The target was DUF4410 domain-containing protein from Betaproteobacteria, in this stretch of sequence: MKKNICLMLVMLLAVAGCETMPKQTKSALELQSIQSKEFETSKKVAFAAVLSVLQDVGYTVLSANLDTGLITAKSPTKAGFQLFVGQTMEDIKATAFIEEIVTNRAKVRINLVSSKETSSGHGMKGGYEMPIETPEIYQDIFAKVQQGIFVRKNTQ
The starting binder was a nanobody, numbered here straight along its chain: QVQLVESGGGLVQAGGSLRLSCAASRRLSDSFAVAWFRQAPGKEREFVAKITWITGSTTYGDSVKGRFTISRDNAEYLVYLQMDSLKPEDTAVYYCAASRSFLNFDSEGFYDYWGQGTQVTVSS

Predicted complex (target, then binder):
């Protein structure tokens, strides 16, 4: 009886705590699936299209290497303040990986991570990072990438 | 520079419907998203709904799913929020906001342009 009551109280507190912080709800395989798309194009054209999309949405490109197929970028950082938490800094970090699977077929994976950092007046630092799991965001970025590929192939 | 103006707010009885409009001062490019946020007295601003320009895809806050519908006009200068099955808890000032990036989701801090707001009051 005592153990079951304690377990129920812990479960209730855990549920209340979960309502205050975001949690990852998708498996790694599900997340990889929504983050990836293949395009009928070369690695070079797909890489250029992805790079252009990130710039078009106002992200700062931190690194881009065609040979490895890696691009890193981040959104503008938003500074804020939360009572009893302190100063907050939020951004979205993007990592793209572009590879050519076979001739004229490129695979693009885009990883988007929402990042929040906090700093109290006593020098305490905290924060969290969570992958963006909203399929529509990835679908929209891939639609714009496809437009970029189309434009590049038709203006050569 | 984008200017946003909301309209269509007012008083409505619980269970009723209301349609809000947001007019943009110019055409928005494919990279943009437009969202509705709301703020009840004494509460933090809350994400309501978003629509993107690239595909017209929509996203909703949990408290309004199934009751509210965001849409856009073919002229691409207007965004609508159709609010059905209204509850007293929906009482708030509703703000239209726009972001240069459809990658930004429900965080108000990433929205660059804001309207002045329109009051919606749902009576018992």
């Amino acid at each position: 009886m005592k153990k079951n009551i304690c377990l129920m109280l812990v479960m209730l507190l855990a549920v209340a705590g979960c309502e205050t912080m975001p949690k990852q709800t998708k498996s790694a395989l599900e997340l990889q699936s929504i983050q990836s798309k293949e395009f009928e194009t070369s690695k070079k054209v797909a890489f250029a299209a992805v790079l252009s999309v990130l710039q078009d949405v106002g992200y700062t490109v931190l690194s881009a290497n065609l040979d490895t197929g890696l691009i890193t970028a981040k959104s503008p950082t938003k500074a804020g303040f939360q009572l009893f938490v302190g100063q907050t800094m939020e951004d979205i970090k993007a990592t793209a990986f572009i590879e050519e699977i076979v001739t004229n077929r490129a695979k693009v994976r885009i990883n988007l991570v929402s990042s929040k950092e906090t700093s109290s007046g006593h020098g305490m630092k905290g924060g969290y990072e969570m992958p963006i799991e909203t399929p529509e965001i990835y679908q929209d970025i891939f639609a714009k990438v496809q437009q970029g590929i189309f434009v590049r192939k038709n203006t050569q | 520079q984008v200017q946003l103006v909301e309209s269509g707010g007012g008083l409505v009885q619980a269970g009723g419907s209301l349609r809000l409009s947001c007019a943009a001062s110019r055409r928005l490019s494919d990279s943009f998203a437009v969202a509705w946020f709301r703020q009840a007295p004494g509460k933090e601003r809350e994400f309501v709904a978003k629509i993107t320009w690239i595909t017209g895809s929509t996203t909703y806050g949990d408290s309004v799913k199934g009751r509210f519908t965001i849409s856009r006009d073919n002229a691409e200068y207007l965004v609508y929020l159709q609010m059905d099955s209204l509850k007293p808890e929906d009482t708030a000032v509703y703000y239209c906001a726009a972001s240069r990036s459809f990658l930004n989701f429900d965080s108000e801090g990433f929205y660059d342009y804001w309207g002045q707001g329109t009051q919606v009051t749902v009576s018992s």
Every structure and every effect on binding described here was computed by a structure prediction model, and none was measured in a laboratory.

The first design put serine in place of Thr52, in the second binding loop (CDR2), and predicted affinity decreased sharply. Thr52 had hydrogen-bonded to the target's Asp140, a helix residue, and rested against it. Serine keeps the hydroxyl and loses only a methyl group, so the contacts don't explain so large a drop. The model gave no trustworthy placement for the variant, and the starting nanobody remained the current lead.

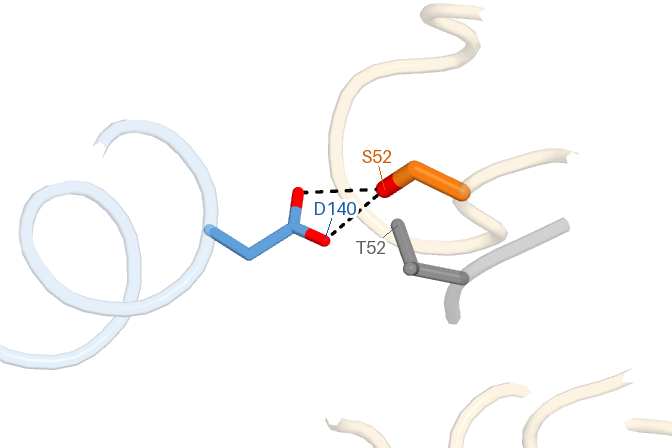
Serine in place of Thr52, beside the target's Asp140; the old side chain is gray, the new one orange and the target blue. Each close-up shows one of several predicted models, with close polar atoms joined by dashes; a bond that most other predictions lack is treated as absent in the text.

Next came proline in place of Asp30, in CDR1. This substitution was predicted to be harmful, though not drastically so. Asp30 had sat loosely near the target's Lys144 and Gln147, and proline made no lasting contact there. A likely reason is charge: aspartate can attract a lysine, and proline cannot. The current lead stayed in place.

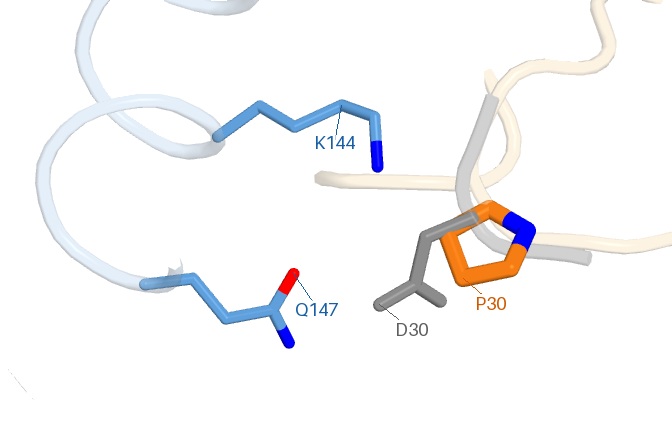
Proline in place of Asp30, with the target's Lys144 and Gln147.

The third design carried valine in place of Leu103, in CDR3, and was predicted to bind much worse. Leu103 had nestled against the target's Val57, Tyr59 and Ile141, a largely greasy surface. Valine is greasy too but smaller, so it probably filled the space less well. The binder's pose became uncertain, and Leu103 was kept.

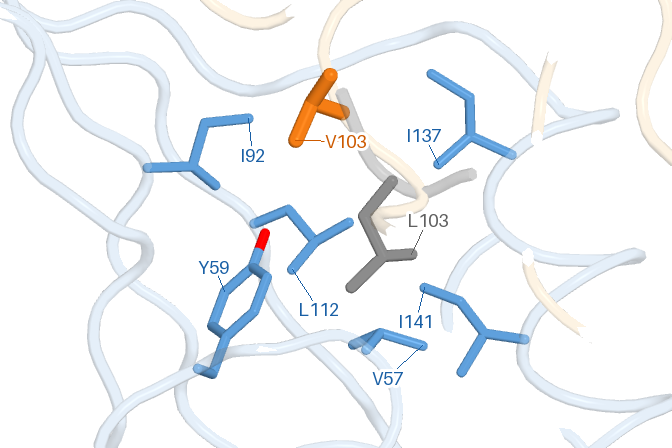
Valine in place of Leu103, among the target's Val57, Tyr59, Ile92, Leu112, Ile137 and Ile141.

Then two substitutions were made together: arginine in place of Ser57 in CDR2, and methionine in place of Phe110 in CDR3. The modelled interface deteriorated badly. Ser57 had touched the target's Glu136 and hydrogen-bonded to Asp140, while Phe110 had lain against Glu90 and Asp91. Arginine's charge should suit those acids, but its bulk may not have fitted where a small serine had been. The pair can't be separated, and the current lead was unchanged.

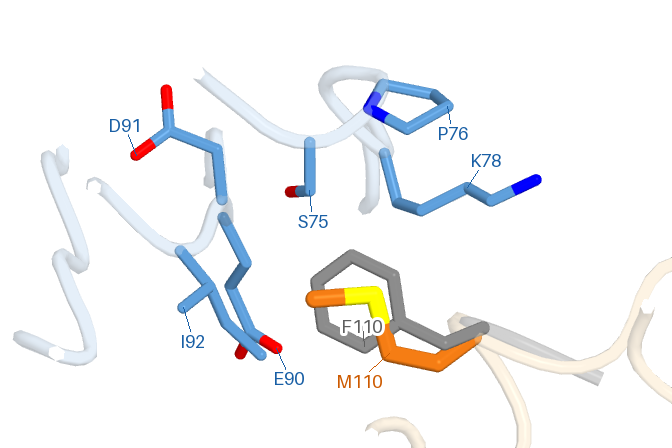
Methionine in place of Phe110, near the target's Ser75, Pro76, Lys78, Glu90, Asp91 and Ile92.

Glycine in place of Ser31, in CDR1, was predicted to diminish binding severely. Ser31 had made only light contact with the target's Asp56 and Val57, too little to account for the size of the loss. Glycine has no side chain and loosens a loop, which may have mattered more than the contact itself. The design was set aside.

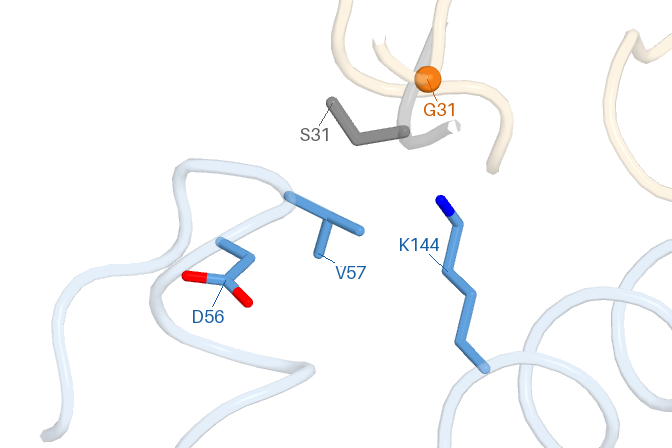
Glycine in place of Ser31, with the target's Asp56, Val57 and Lys144.

The following design paired valine in place of Ser101 with asparagine in place of Phe105, both in CDR3. Predicted affinity fell a long way. Ser101 had rested on the target's Val57, and Phe105 on Ile137. Asparagine is polar and a poor match for an isoleucine, which may be part of the trouble, but the share owed to each substitution is unknown. The current lead still stood.

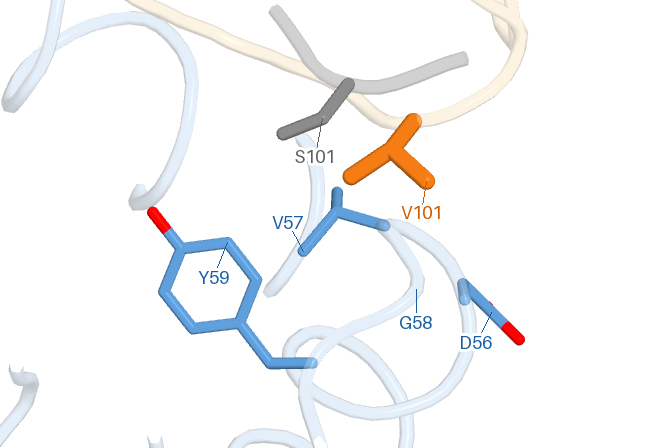
Valine in place of Ser101, laid onto the earlier design's pose, near the target's Asp56, Val57, Gly58 and Tyr59.

Another pair followed: threonine in place of Asp30 and leucine in place of Phe102. Together they were predicted to be very harmful. Asp30 had hovered near the target's Lys144 and Gln147; Phe102, in CDR3, had spread across Val57, Asp140, Ile141 and Lys144. Leucine lacks the broad aromatic ring, so it probably covered less of that surface. Threonine also gave up a negative charge, and the two effects remain tangled. Neither substitution was carried forward.

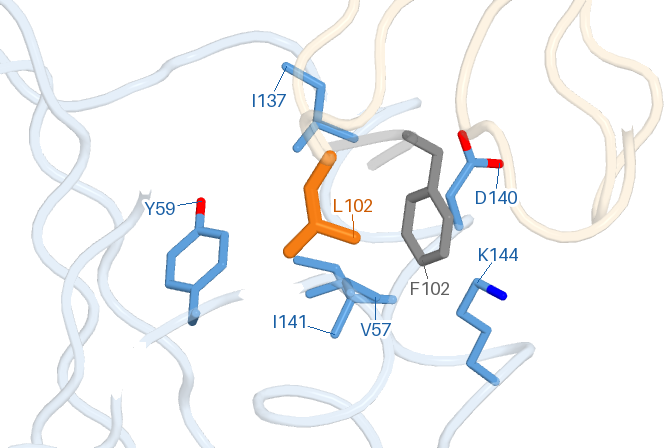
Leucine in place of Phe102, with the target's Val57, Tyr59, Ile137, Asp140, Ile141 and Lys144.

Lysine in place of Ser57 was then tried alone, and the design was predicted to bind far worse. Ser57 had touched the target's Glu136 and hydrogen-bonded to Asp140. Lysine carries the charge that ought to please two acids, so charge was evidently not enough; its length may have been the problem at a spot that held a small side chain. Ser57 stayed.

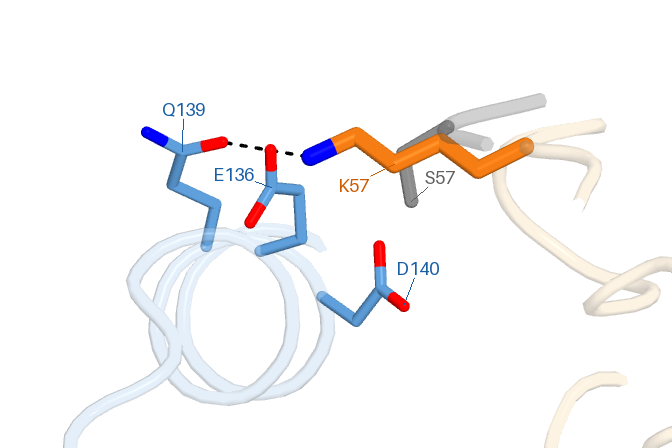
Lysine in place of Ser57, facing the target's Glu136, Gln139 and Asp140.

Next, glycine replaced Trp53 in CDR2 while serine replaced Gly109 in CDR3. The modelled interface deteriorated greatly. Trp53 had made no steady contact with the target, and Gly109 had only brushed Lys78, so the contacts don't explain the result. Losing a large tryptophan may have disturbed the loop's own shape, but that is a guess, and the current lead was retained.

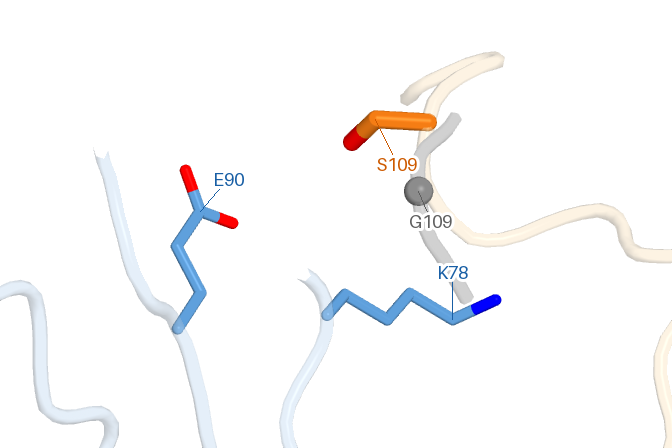
Serine in place of Gly109, near the target's Lys78 and Glu90.

Position 103 came up again, this time with isoleucine in place of Leu103. Predicted affinity increased, and this design became the current lead. Ile103 kept the contacts with the target's Val57, Tyr59 and Ile141 and added Ile92, Leu112 and Ile137. Isoleucine is as large as leucine but differently branched, a shape that seems to suit this greasy patch. Elsewhere Phe110 gained contact with Lys78, while Phe102 lost its contact with Lys144.

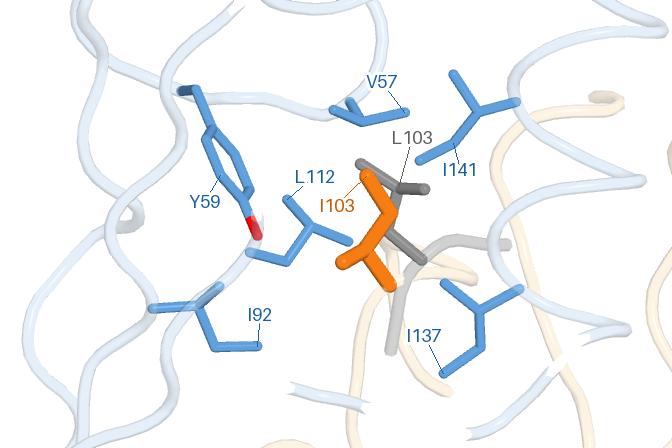
Isoleucine in place of Leu103, among the target's Val57, Tyr59, Ile92, Leu112, Ile137 and Ile141.

On that new lead, tyrosine was placed at two CDR3 positions at once, replacing Ser101 and Phe110. The design was predicted to bind much worse. Ser101 had rested on the target's Val57, and Phe110 had covered Lys78, Glu90, Asp91 and Ile92. Tyrosine is far bulkier than serine, so crowding at position 101 is plausible, but the two substitutions were never tested apart here. The lead with Ile103 held.

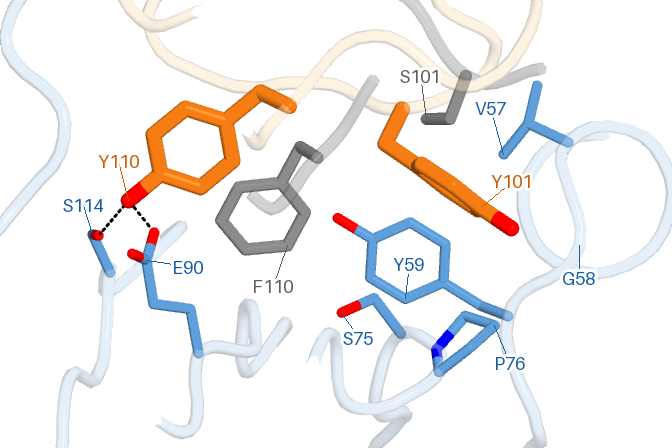
Tyrosine in place of Ser101 and of Phe110, with the target's Val57, Gly58, Tyr59, Ser75, Pro76, Glu90 and Ser114.

Histidine in place of Phe102 and alanine in place of Asp112, both in CDR3, were combined next, and were predicted to diminish binding strongly. Phe102 had lain against the target's Val57, Asp140 and Ile141, and Asp112 had formed a salt bridge with Lys78. Alanine has no charge with which to keep that bridge. Histidine is also more polar than phenylalanine, and the blame can't be divided. The current lead was unaltered.

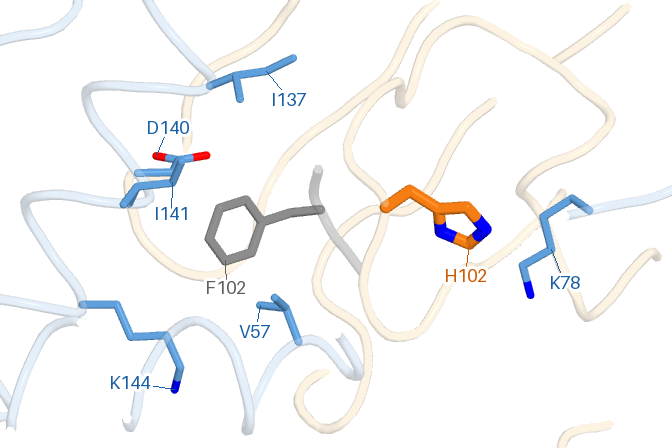
Histidine in place of Phe102, laid onto the earlier design's pose, with the target's Val57, Lys78, Ile137, Asp140, Ile141 and Lys144.

With threonine in place of Ser31, predicted affinity again dropped steeply. In this lead Ser31 rested on the target's Val57. Threonine keeps the hydroxyl and adds one methyl group, so there may be little spare room, though such a small change hardly accounts for so large an effect. Ser31 was kept.

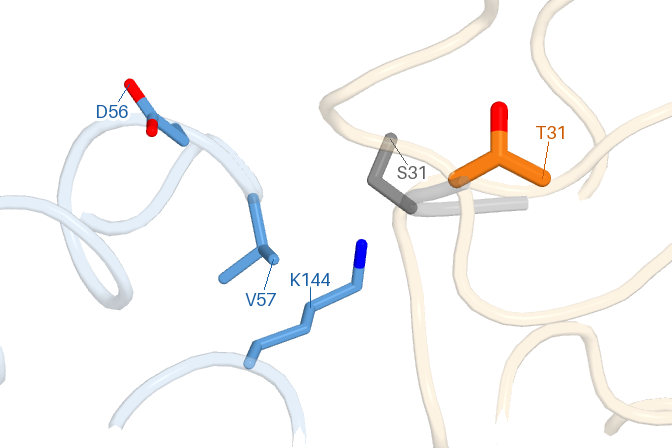
Threonine in place of Ser31, with the target's Asp56, Val57 and Lys144.

Alanine in place of Gly109 was predicted to be helpful, and the design became the current lead. Gly109 had only grazed the target's Lys78; Ala109 made a firmer contact with it. The added methyl group probably met the greasy part of the lysine side chain.

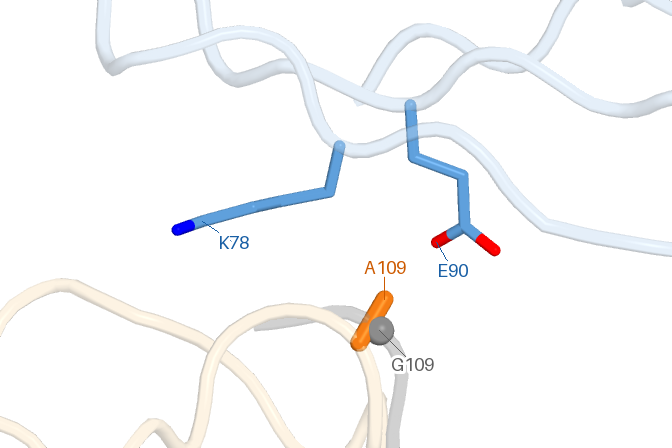
Alanine in place of Gly109, near the target's Lys78 and Glu90.

Serine in place of Thr52 then returned, joined by glutamate in place of Arg100 in CDR3. The pair was predicted to boost binding, and it became the current lead. Ser52 kept the hydrogen bond to the target's Asp140 but not the closer packing, and Glu100, like Arg100, touched Val57 only lightly. The new contacts arose elsewhere: Thr59 with Glu136, and Phe105 with Ser114. Serine at 52 had failed alone in the starting nanobody, but the surroundings had since changed, so neither substitution can claim the credit.

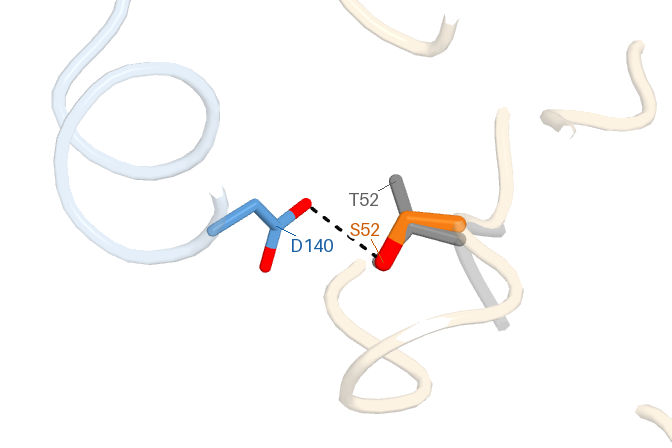
Serine in place of Thr52, beside the target's Asp140.

Asparagine in place of Ser101 was predicted to be harmful, to a moderate degree. Its side chain gained a hydrogen bond to the backbone of the target's Val57 and still rested on that residue. Meanwhile Ser31 lost Val57, Ile54 lost Lys144 and Ile103 lost Ile137. The larger side chain may have shifted its neighbours, costing more than the new bond returned. The current lead kept Ser101.

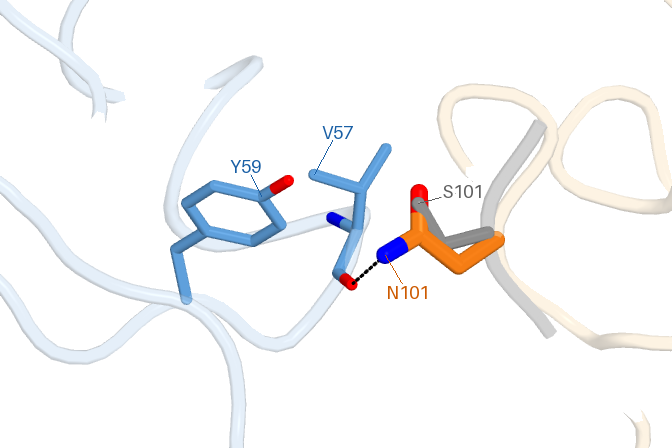
Asparagine in place of Ser101, with the target's Val57 and Tyr59.

Lysine in place of Thr58, in CDR2, was combined with aspartate in place of Ala109. The modelled interface deteriorated severely. Thr58 had lightly touched the target's Glu136, and Ala109 had sat near both Lys78 and Glu90. Aspartate might attract the lysine, but it would also be repelled by the glutamate. Which substitution did the damage is unknown, and both were dropped.

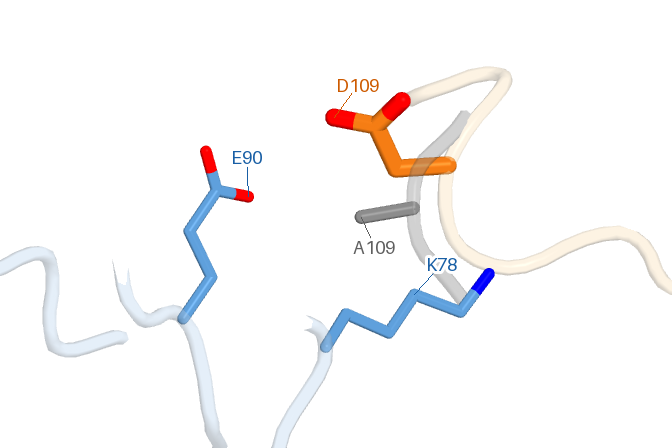
Aspartate in place of Ala109, between the target's Lys78 and Glu90.

Arginine in place of Ile103 was predicted to bind far worse. Ile103 had been surrounded by the target's Val57, Tyr59, Ile92, Leu112, Ile137 and Ile141. A long, charged side chain is a poor match for so greasy a setting, and the current lead stood.

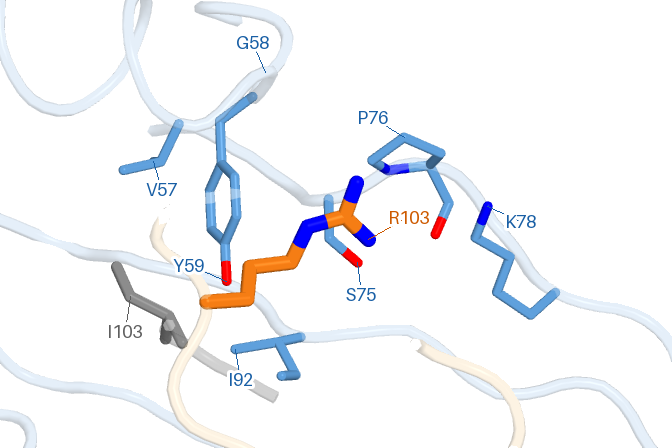
Arginine in place of Ile103, laid onto the earlier design's pose, with the target's Val57, Gly58, Tyr59, Ser75, Pro76, Lys78 and Ile92.

That left the lead with Ser52, Glu100, Ile103 and Ala109 as the overall best, predicted to bind far better than the starting nanobody. Its full sequence: QVQLVESGGGLVQAGGSLRLSCAASRRLSDSFAVAWFRQAPGKEREFVAKISWITGSTTYGDSVKGRFTISRDNAEYLVYLQMDSLKPEDTAVYYCAASESFINFDSEAFYDYWGQGTQVTVSS

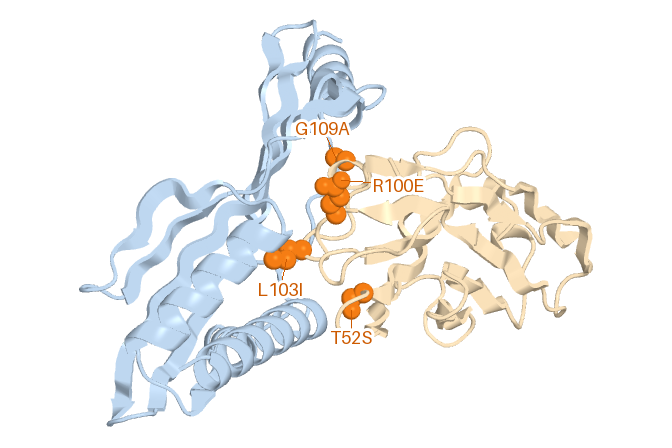
The whole final complex, target in pale blue and binder in pale orange, with the side chains that differ from the start as orange spheres.

So what does this target want from a binder? The predictions favor a greasy, well-shaped side chain at position 103, set among Val57, Tyr59, Ile92, Leu112, Ile137 and Ile141. Isoleucine did best there, ahead of leucine; valine and arginine both fared badly. Around it, the predictions favor keeping the aromatic residues Phe102, Phe105 and Phe110, although their replacements were only ever tried in pairs.

Facing the acidic Glu136 and Asp140, they favor small hydroxyl side chains. Ser57 should not become lysine, and arginine looked no better in its pair. Thr55 also hydrogen-bonded to Asp140 but was never varied, and serine at 52 helped only in company. Small residues suit the edge near Val57 as well: Ser31 tolerated neither glycine nor threonine, and at 101 asparagine was harmful alone, while valine and tyrosine failed in pairs.

Finally, the target's lysines call for negative charge. In the final model Asp30 paired with Lys144 and Asp112 with Lys78, so both are worth keeping, though the loss of Asp112 was never tested by itself. Alanine at 109 adds a modest contact with Lys78; serine and aspartate there did poorly, but only alongside other substitutions. Above all, the predictions advise against bulk at the small CDR1 and CDR2 contacts and against charge in the greasy patch around position 103.